Q: The target is a blue (type 1) copper domain-containing protein from Chloroflexota: MLSGVPWLTGCGGAAEPIVEMGDGVQFDPLTLTVKVGATVTWQNTSTGMVHTATGDPAAVVDPANVRLPAGAAPWDSGPIRGGGSWSYRFDLPGEYRYCCVPHELAGMVATIVVEP

The starting nanobody, numbered sequentially rather than by an antibody scheme, is: QVQLVESGGGSVQAGGSLRLSCAASGSISSIDTMGWFRQAPGKEREGVAALIVGTGTTYYADSVKGRFTVSLDNAKNTVYLQMNSLKPEDTALYYCAASEFPPYHFDRRVYYSYWGQGTQVTVSA

A model of the two together, with the target as the first chain:
Amino acid sequence: MLSGVPWLTGCGGAAEPIVEMGDGVQFDPLTLTVKVGATVTWQNTSTGMVHTATGDPAAVVDPANVRLPAGAAPWDSGPIRGGGSWSYRFDLPGEYRYCCVPHELAGMVATIVVEP
Amino acid sequence: QVQLVESGGGSVQAGGSLRLSCAASGSISSIDTMGWFRQAPGKEREGVAALIVGTGTTYYADSVKGRFTVSLDNAKNTVYLQMNSLKPEDTALYYCAASEFPPYHFDRRVYYSYWGQGTQVTVSA
Repeated sequence: MLSGVPWLTGCGGAAEPIVEMGDGVQFDPLTLTVKVGATVTWQNTSTGMVHTATGDPAAVVDPANVRLPAGAAPWDSGPIRGGGSWSYRFDLPGEYRYCCVPHELAGMVATIVVEP
Repeated sequence: QVQLVESGGGSVQAGGSLRLSCAASGSISSIDTMGWFRQAPGKEREGVAALIVGTGTTYYADSVKGRFTVSLDNAKNTVYLQMNSLKPEDTALYYCAASEFPPYHFDRRVYYSYWGQGTQVTVSA
């Protein structure tokens, strides 16, 4: 622990829920499971791409790329530049399918599973 | 970074015309789409028109189709909004905006990363 190594804390799983968006034009992980009330952070690790994390069916070309649990409000990060990040708190349990708008036609979609 | 400066606003009587200009400077090679938005007092900001820089494709809100024309002068890095047959309901603060990708829904302000300070257009009856 004095060596600044979080190896001791790794036994309990992920410390913070992060989704990376890189030059590979995909979300990583493709499915992230969190508890209700968790804040998820999207980080753009690409060298120069603009990404979004968009959970709004009205914002996309193919509505099948976005699906929200009943009663959930739509959300949209807007542009996230390389090196940037955006965070969203999930207060309603369910399965959230979302996409990156600039890369929707390239199939950049993912899922957040929010457990009660 | 991109800077956008609007000009050309003013007061006209209904039926009149105005031409707004938006000069872009800075890291403008990253810009895909130029848009015009407007906000009337007490109302939400709404999309008016947009132009895809690389193709020249244009989009218009239904309320301005046939009356407004967006165009681009690449040599001056300036986008224009020609506004003809103006109506009192066109009275608003007009903003120029820029996006780094072609938004399918040109009127969604969240996709525009850069904004001007706005220029006032007032149309009297």

A: All structures and binding effects here are computed, not measured.

Q: The first edit is V110K, in the binder's CDR3 loop, where Val110 rests against the target's Gly78. Would it make predicted binding worse or better?

A: Worse, and the mutant has no reliable bound pose. A long, charged lysine may fit poorly where a compact nonpolar group lies against the target's backbone. The starting design remains the current lead.

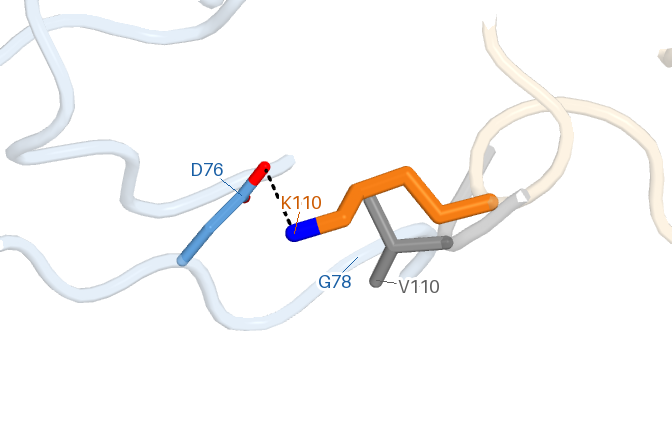
V110K near the target's Asp76 and Gly78, with the old side chain gray, the new one orange and target residues blue. These views use one predicted model apiece and draw its polar contacts as dashes; the text follows the consensus of the predictions, so the two can differ.

Q: Next come D32E in CDR1 and P103F in CDR3, where neither original residue touches the target consistently. Would the pair be worth keeping?

A: Yes, predicted binding improves, and this becomes the current lead. Glu32 still makes no lasting contact, Phe103 grazes the target's Val101, and the binder's His105 gains a hydrogen bond to the backbone of target Val60. Replacing proline may let the loop settle differently, but neither edit can be credited alone.

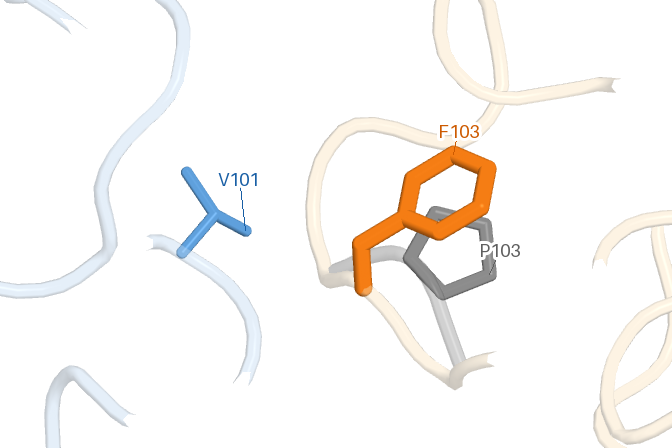
P103F beside the target's Val101.

Q: The binder's Phe101, in CDR3, lies against the target's Val50, Pro79 and Pro102. Does F101M raise, lower or preserve predicted binding?

A: It raises it, so the edit carries forward. Met101 keeps those contacts and adds the target's Thr52 and Val101, although the binder's Val110 loses its packing against Gly78. Flexible methionine probably follows this largely nonpolar surface better than a rigid ring.

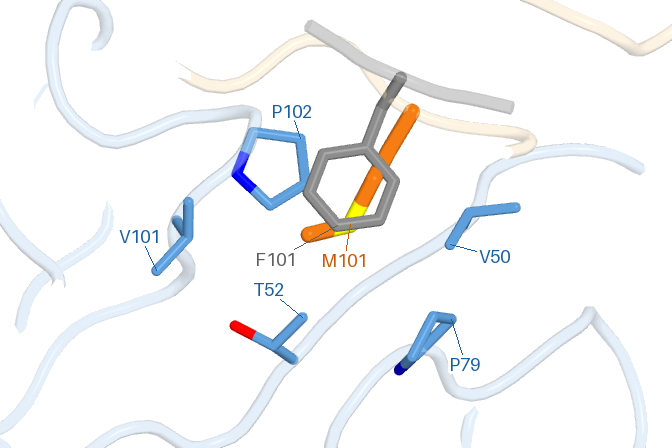
F101M among the target's Val50, Thr52, Pro79, Val101 and Pro102.

Q: His105 in CDR3 hydrogen-bonds to the backbone of the target's Ala58 and Val60, and presses against Ala59 and Val60. Would H105M make the modelled binding worse or better?

A: Much worse, so the current lead stands. Met105 retains only the Ala59 contact. Its side chain cannot replace histidine's hydrogen bonds, which likely anchor this part of the loop.

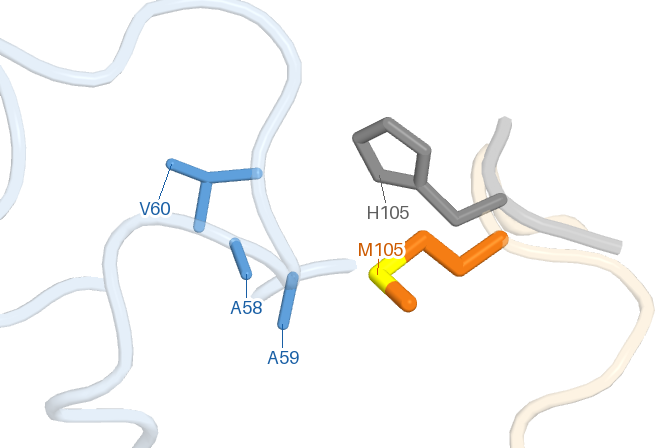
H105M beside the target's Ala58, Ala59 and Val60.

Q: Also in CDR3, Tyr111 hydrogen-bonds to the target's Asp76 and nestles against Asp76, Gly78 and Val101, while Ser113 brushes target Pro79. Would Y111W with S113E be worth adopting?

A: No, predicted binding falls sharply, and no dependable pose emerges. Tryptophan is bulkier and lacks tyrosine's hydroxyl, while glutamate brings charge beside a nonpolar proline. Either could be responsible.

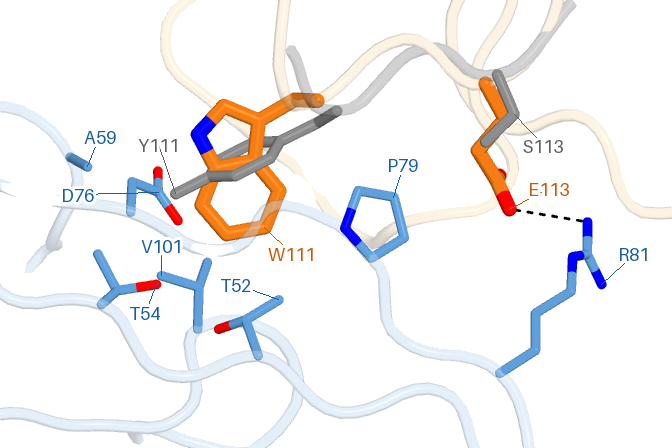
Y111W and S113E, with target residues including Asp76, Pro79, Arg81 and Val101.

Q: Take Y111D alone, replacing that same tyrosine against the target's Asp76, Gly78 and Val101. Is binding expected to rise, fall or hold?

A: It is expected to fall steeply, with no credible pose. This isolates the importance of position 111. Aspartate removes the ring and would put negative charge near the target's Asp76, probably adding repulsion to lost packing.

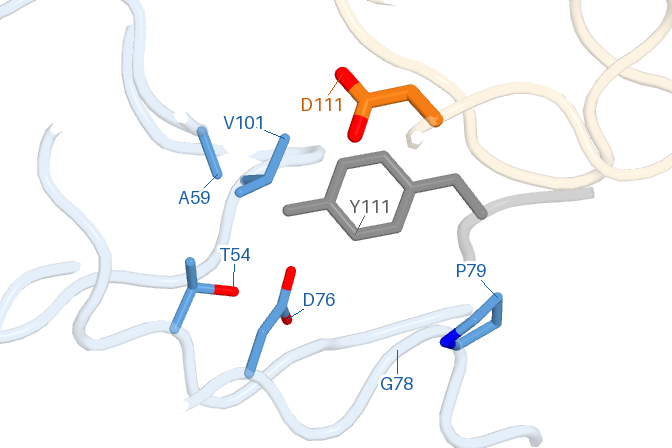
Y111D, with target residues including Asp76, Gly78 and Val101.

Q: Y111F keeps the ring that meets those residues. It comes with S30D in CDR1, where serine has no regular target contact. Would the prediction be worse or better?

A: Far worse, and the binder cannot be placed with confidence. Phenylalanine lacks the hydroxyl, suggesting that the hydrogen bond to the target's Asp76 matters, though S30D could also contribute.

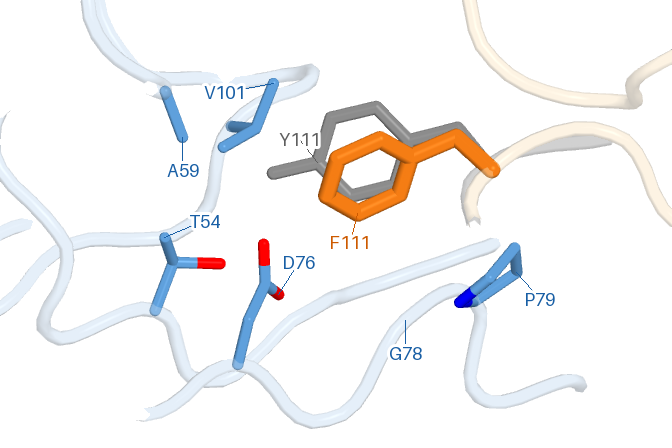
Y111F laid onto the earlier design's pose, near target residues including Asp76, Gly78 and Val101.

Q: Y111S puts a smaller hydroxyl-bearing residue at the Asp76 contact. Y114H accompanies it, replacing a CDR3 tyrosine that hydrogen-bonds to the target's Arg81. Would these be worth keeping?

A: No, computed binding declines greatly, leaving no trustworthy pose. Serine is probably too short to stand in for tyrosine, and histidine may miss Arg81. Their effects cannot be separated.

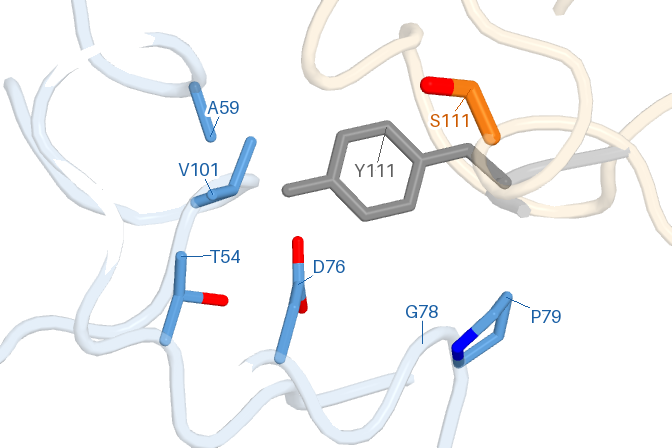
Y111S laid onto the earlier design's pose, near target residues including Asp76, Gly78 and Val101.

Q: The binder's Ser113 only skims the target's Pro79. Does S113M raise, lower or preserve predicted binding?

A: It raises it, making this mutant the current lead. Met113 packs against the target's Pro79 and Arg81, and the two chains' Pro102 residues now meet, while the binder's Glu100 loses some packing against Arg81. The longer side chain plausibly covers the proline ring and arginine's hydrocarbon stem.

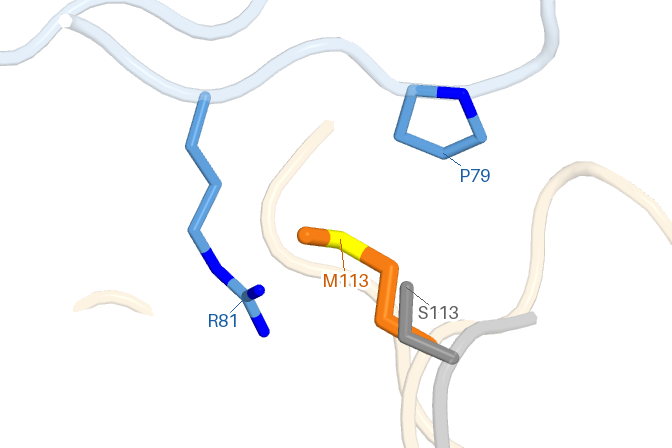
S113M beside the target's Pro79 and Arg81.

Q: H105I and Y111L replace the binder's hydrogen-bonding partners for the target's Ala58 and Val60 backbone and for Asp76. Would modelled binding be worse or better?

A: Much worse, without a convincing pose. Neither branched hydrocarbon side chain can form hydrogen bonds, so two likely anchors disappear together.

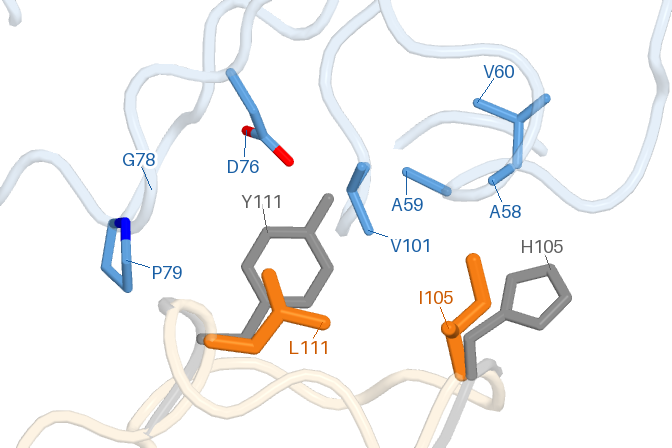
Y111L and H105I laid onto the earlier design's pose, near target residues including Ala58, Val60 and Asp76.

Q: With Met113 in place, His105 still bonds to the target's Ala58 and Val60 backbone. Would H105M be worth adopting in this setting?

A: No, predicted binding declines, plainly though less severely than before. Met105 again touches only the target's Ala59, consistent with nonpolar contact being a poor substitute for those hydrogen bonds.

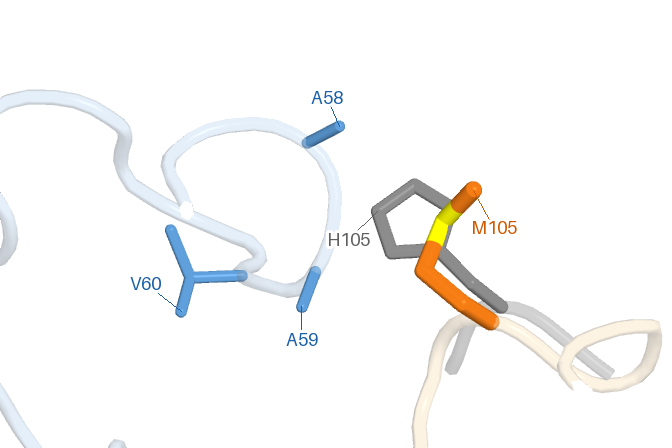
H105M near the target's Ala58, Ala59 and Val60.

Q: The binder's Met101 now covers the target's Val50, Thr52, Pro79 and Pro102, and Tyr114 bonds to target Arg81. Do M101T and Y114G raise, lower or preserve expected binding?

A: They lower it greatly, and the model finds no reliable pose. Threonine probably cannot span methionine's patch, while glycine removes the bonding side chain and may loosen the loop. Neither can be singled out.

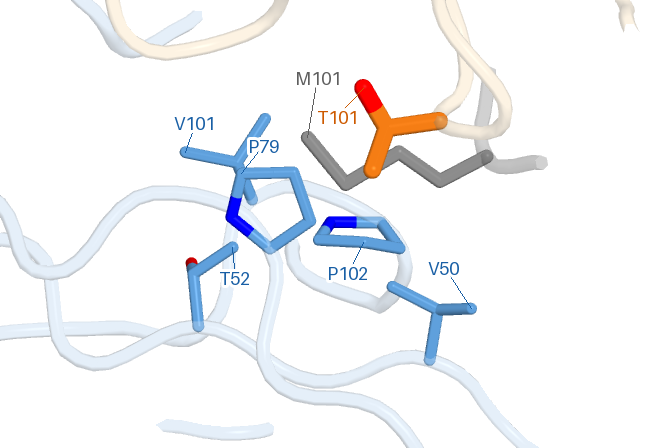
M101T among the target's Val50, Thr52, Pro79, Val101 and Pro102.

Q: In CDR3, Tyr104 leans on the target's Val61, and Val110 lightly touches target Asp76, Gly78 and Pro79. Would Y104S with V110I make predicted binding worse or better?

A: Better, and both edits join the current lead. Ile110 packs against Asp76, while Ser104 only grazes Val61. Isoleucine's extra carbon may give a closer fit without lysine's charge. The contacts don't explain any benefit from serine, and neither edit is isolated.

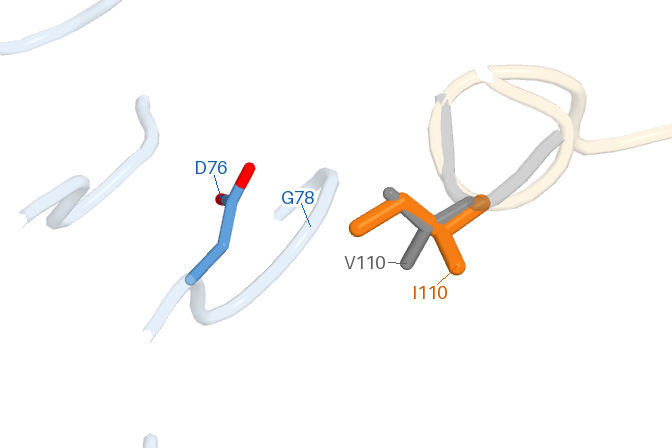
V110I beside the target's Asp76 and Gly78.

Q: His105 now contacts the target's Ala59 and Val60, bonding to Val60's backbone. Arg108, also in CDR3, forms salt bridges with target Asp56 and Asp76 and rests on Ala59. Would H105L with R108G be worth keeping?

A: No, predicted binding drops heavily, with no well-defined pose. Leucine cannot supply the hydrogen bond, and glycine leaves both aspartates without that positive partner. Both losses may contribute.

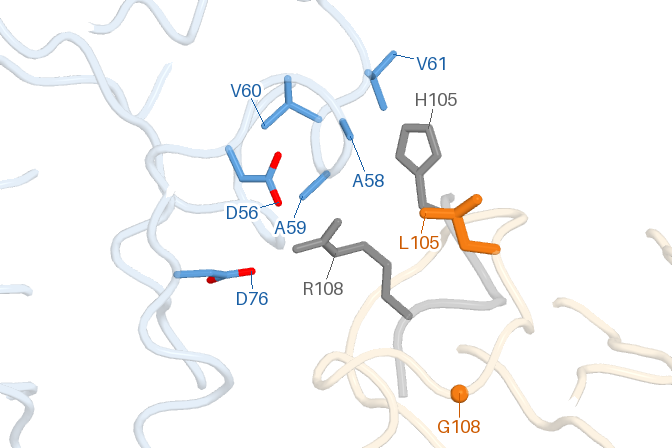
H105L and R108G, with target residues including Asp56, Ala59, Val60 and Asp76.

Q: H105F and R108Y put aromatic rings at those same contacts with the target's Val60 backbone and two aspartates. Does computed binding rise, fall or hold?

A: It falls a long way, again without a credible pose, so the current lead stays. Bulk apparently cannot replace the polar interactions: phenylalanine lacks histidine's nitrogens, and tyrosine lacks arginine's charge.

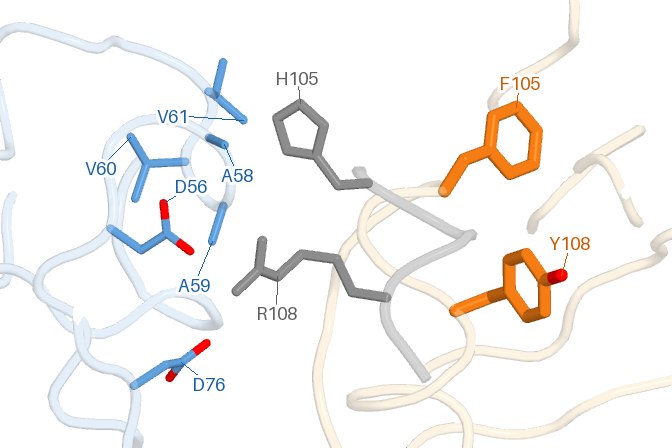
H105F and R108Y, with target residues including Asp56, Ala59, Val60 and Asp76.

Q: Which design is best overall?

A: The one carrying D32E, F101M, P103F, Y104S, V110I and S113M. It has a confidently modelled interface and is predicted to bind far better than the start.

Its sequence is: QVQLVESGGGSVQAGGSLRLSCAASGSISSIETMGWFRQAPGKEREGVAALIVGTGTTYYADSVKGRFTVSLDNAKNTVYLQMNSLKPEDTALYYCAASEMPFSHFDRRIYYMYWGQGTQVTVSA

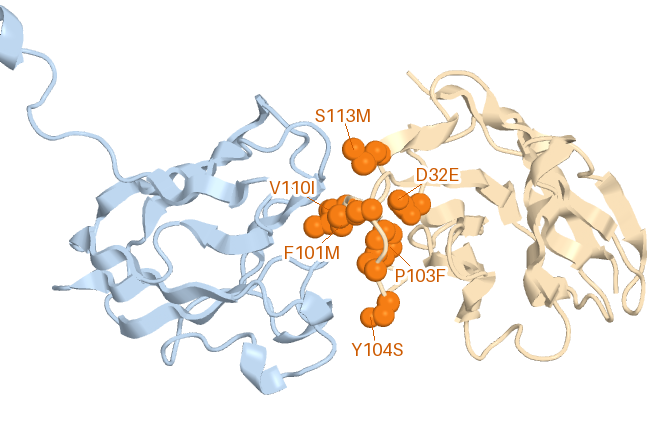
The final complex, with the target pale blue, the binder pale orange and side chains that differ from the start as orange spheres.

Q: What does this target want from a binder?

A: The predictions favor a CDR3 that combines precise polar anchors with adaptable nonpolar packing. The clearest anchors are the binder's His105, bonding to the target's Val60 backbone, and Tyr111, offering a ring and a hydroxyl at target Asp76. They also favor keeping Arg108 opposite the target's Asp56 and Asp76, and Tyr114 opposite Arg81, although these change only alongside other edits. The binder's Glu100 forms a salt bridge with Arg81 but is never varied.

For packing, they favor methionine at binder position 101, over the target's Val50, Thr52, Pro79 and Pro102, and at 113, against Pro79 and Arg81. Position 110 appears to suit a branched nonpolar residue. Avoid lysine at 110, aspartate at 111, and trading the hydrogen bonds or salt bridges for nonpolar bulk.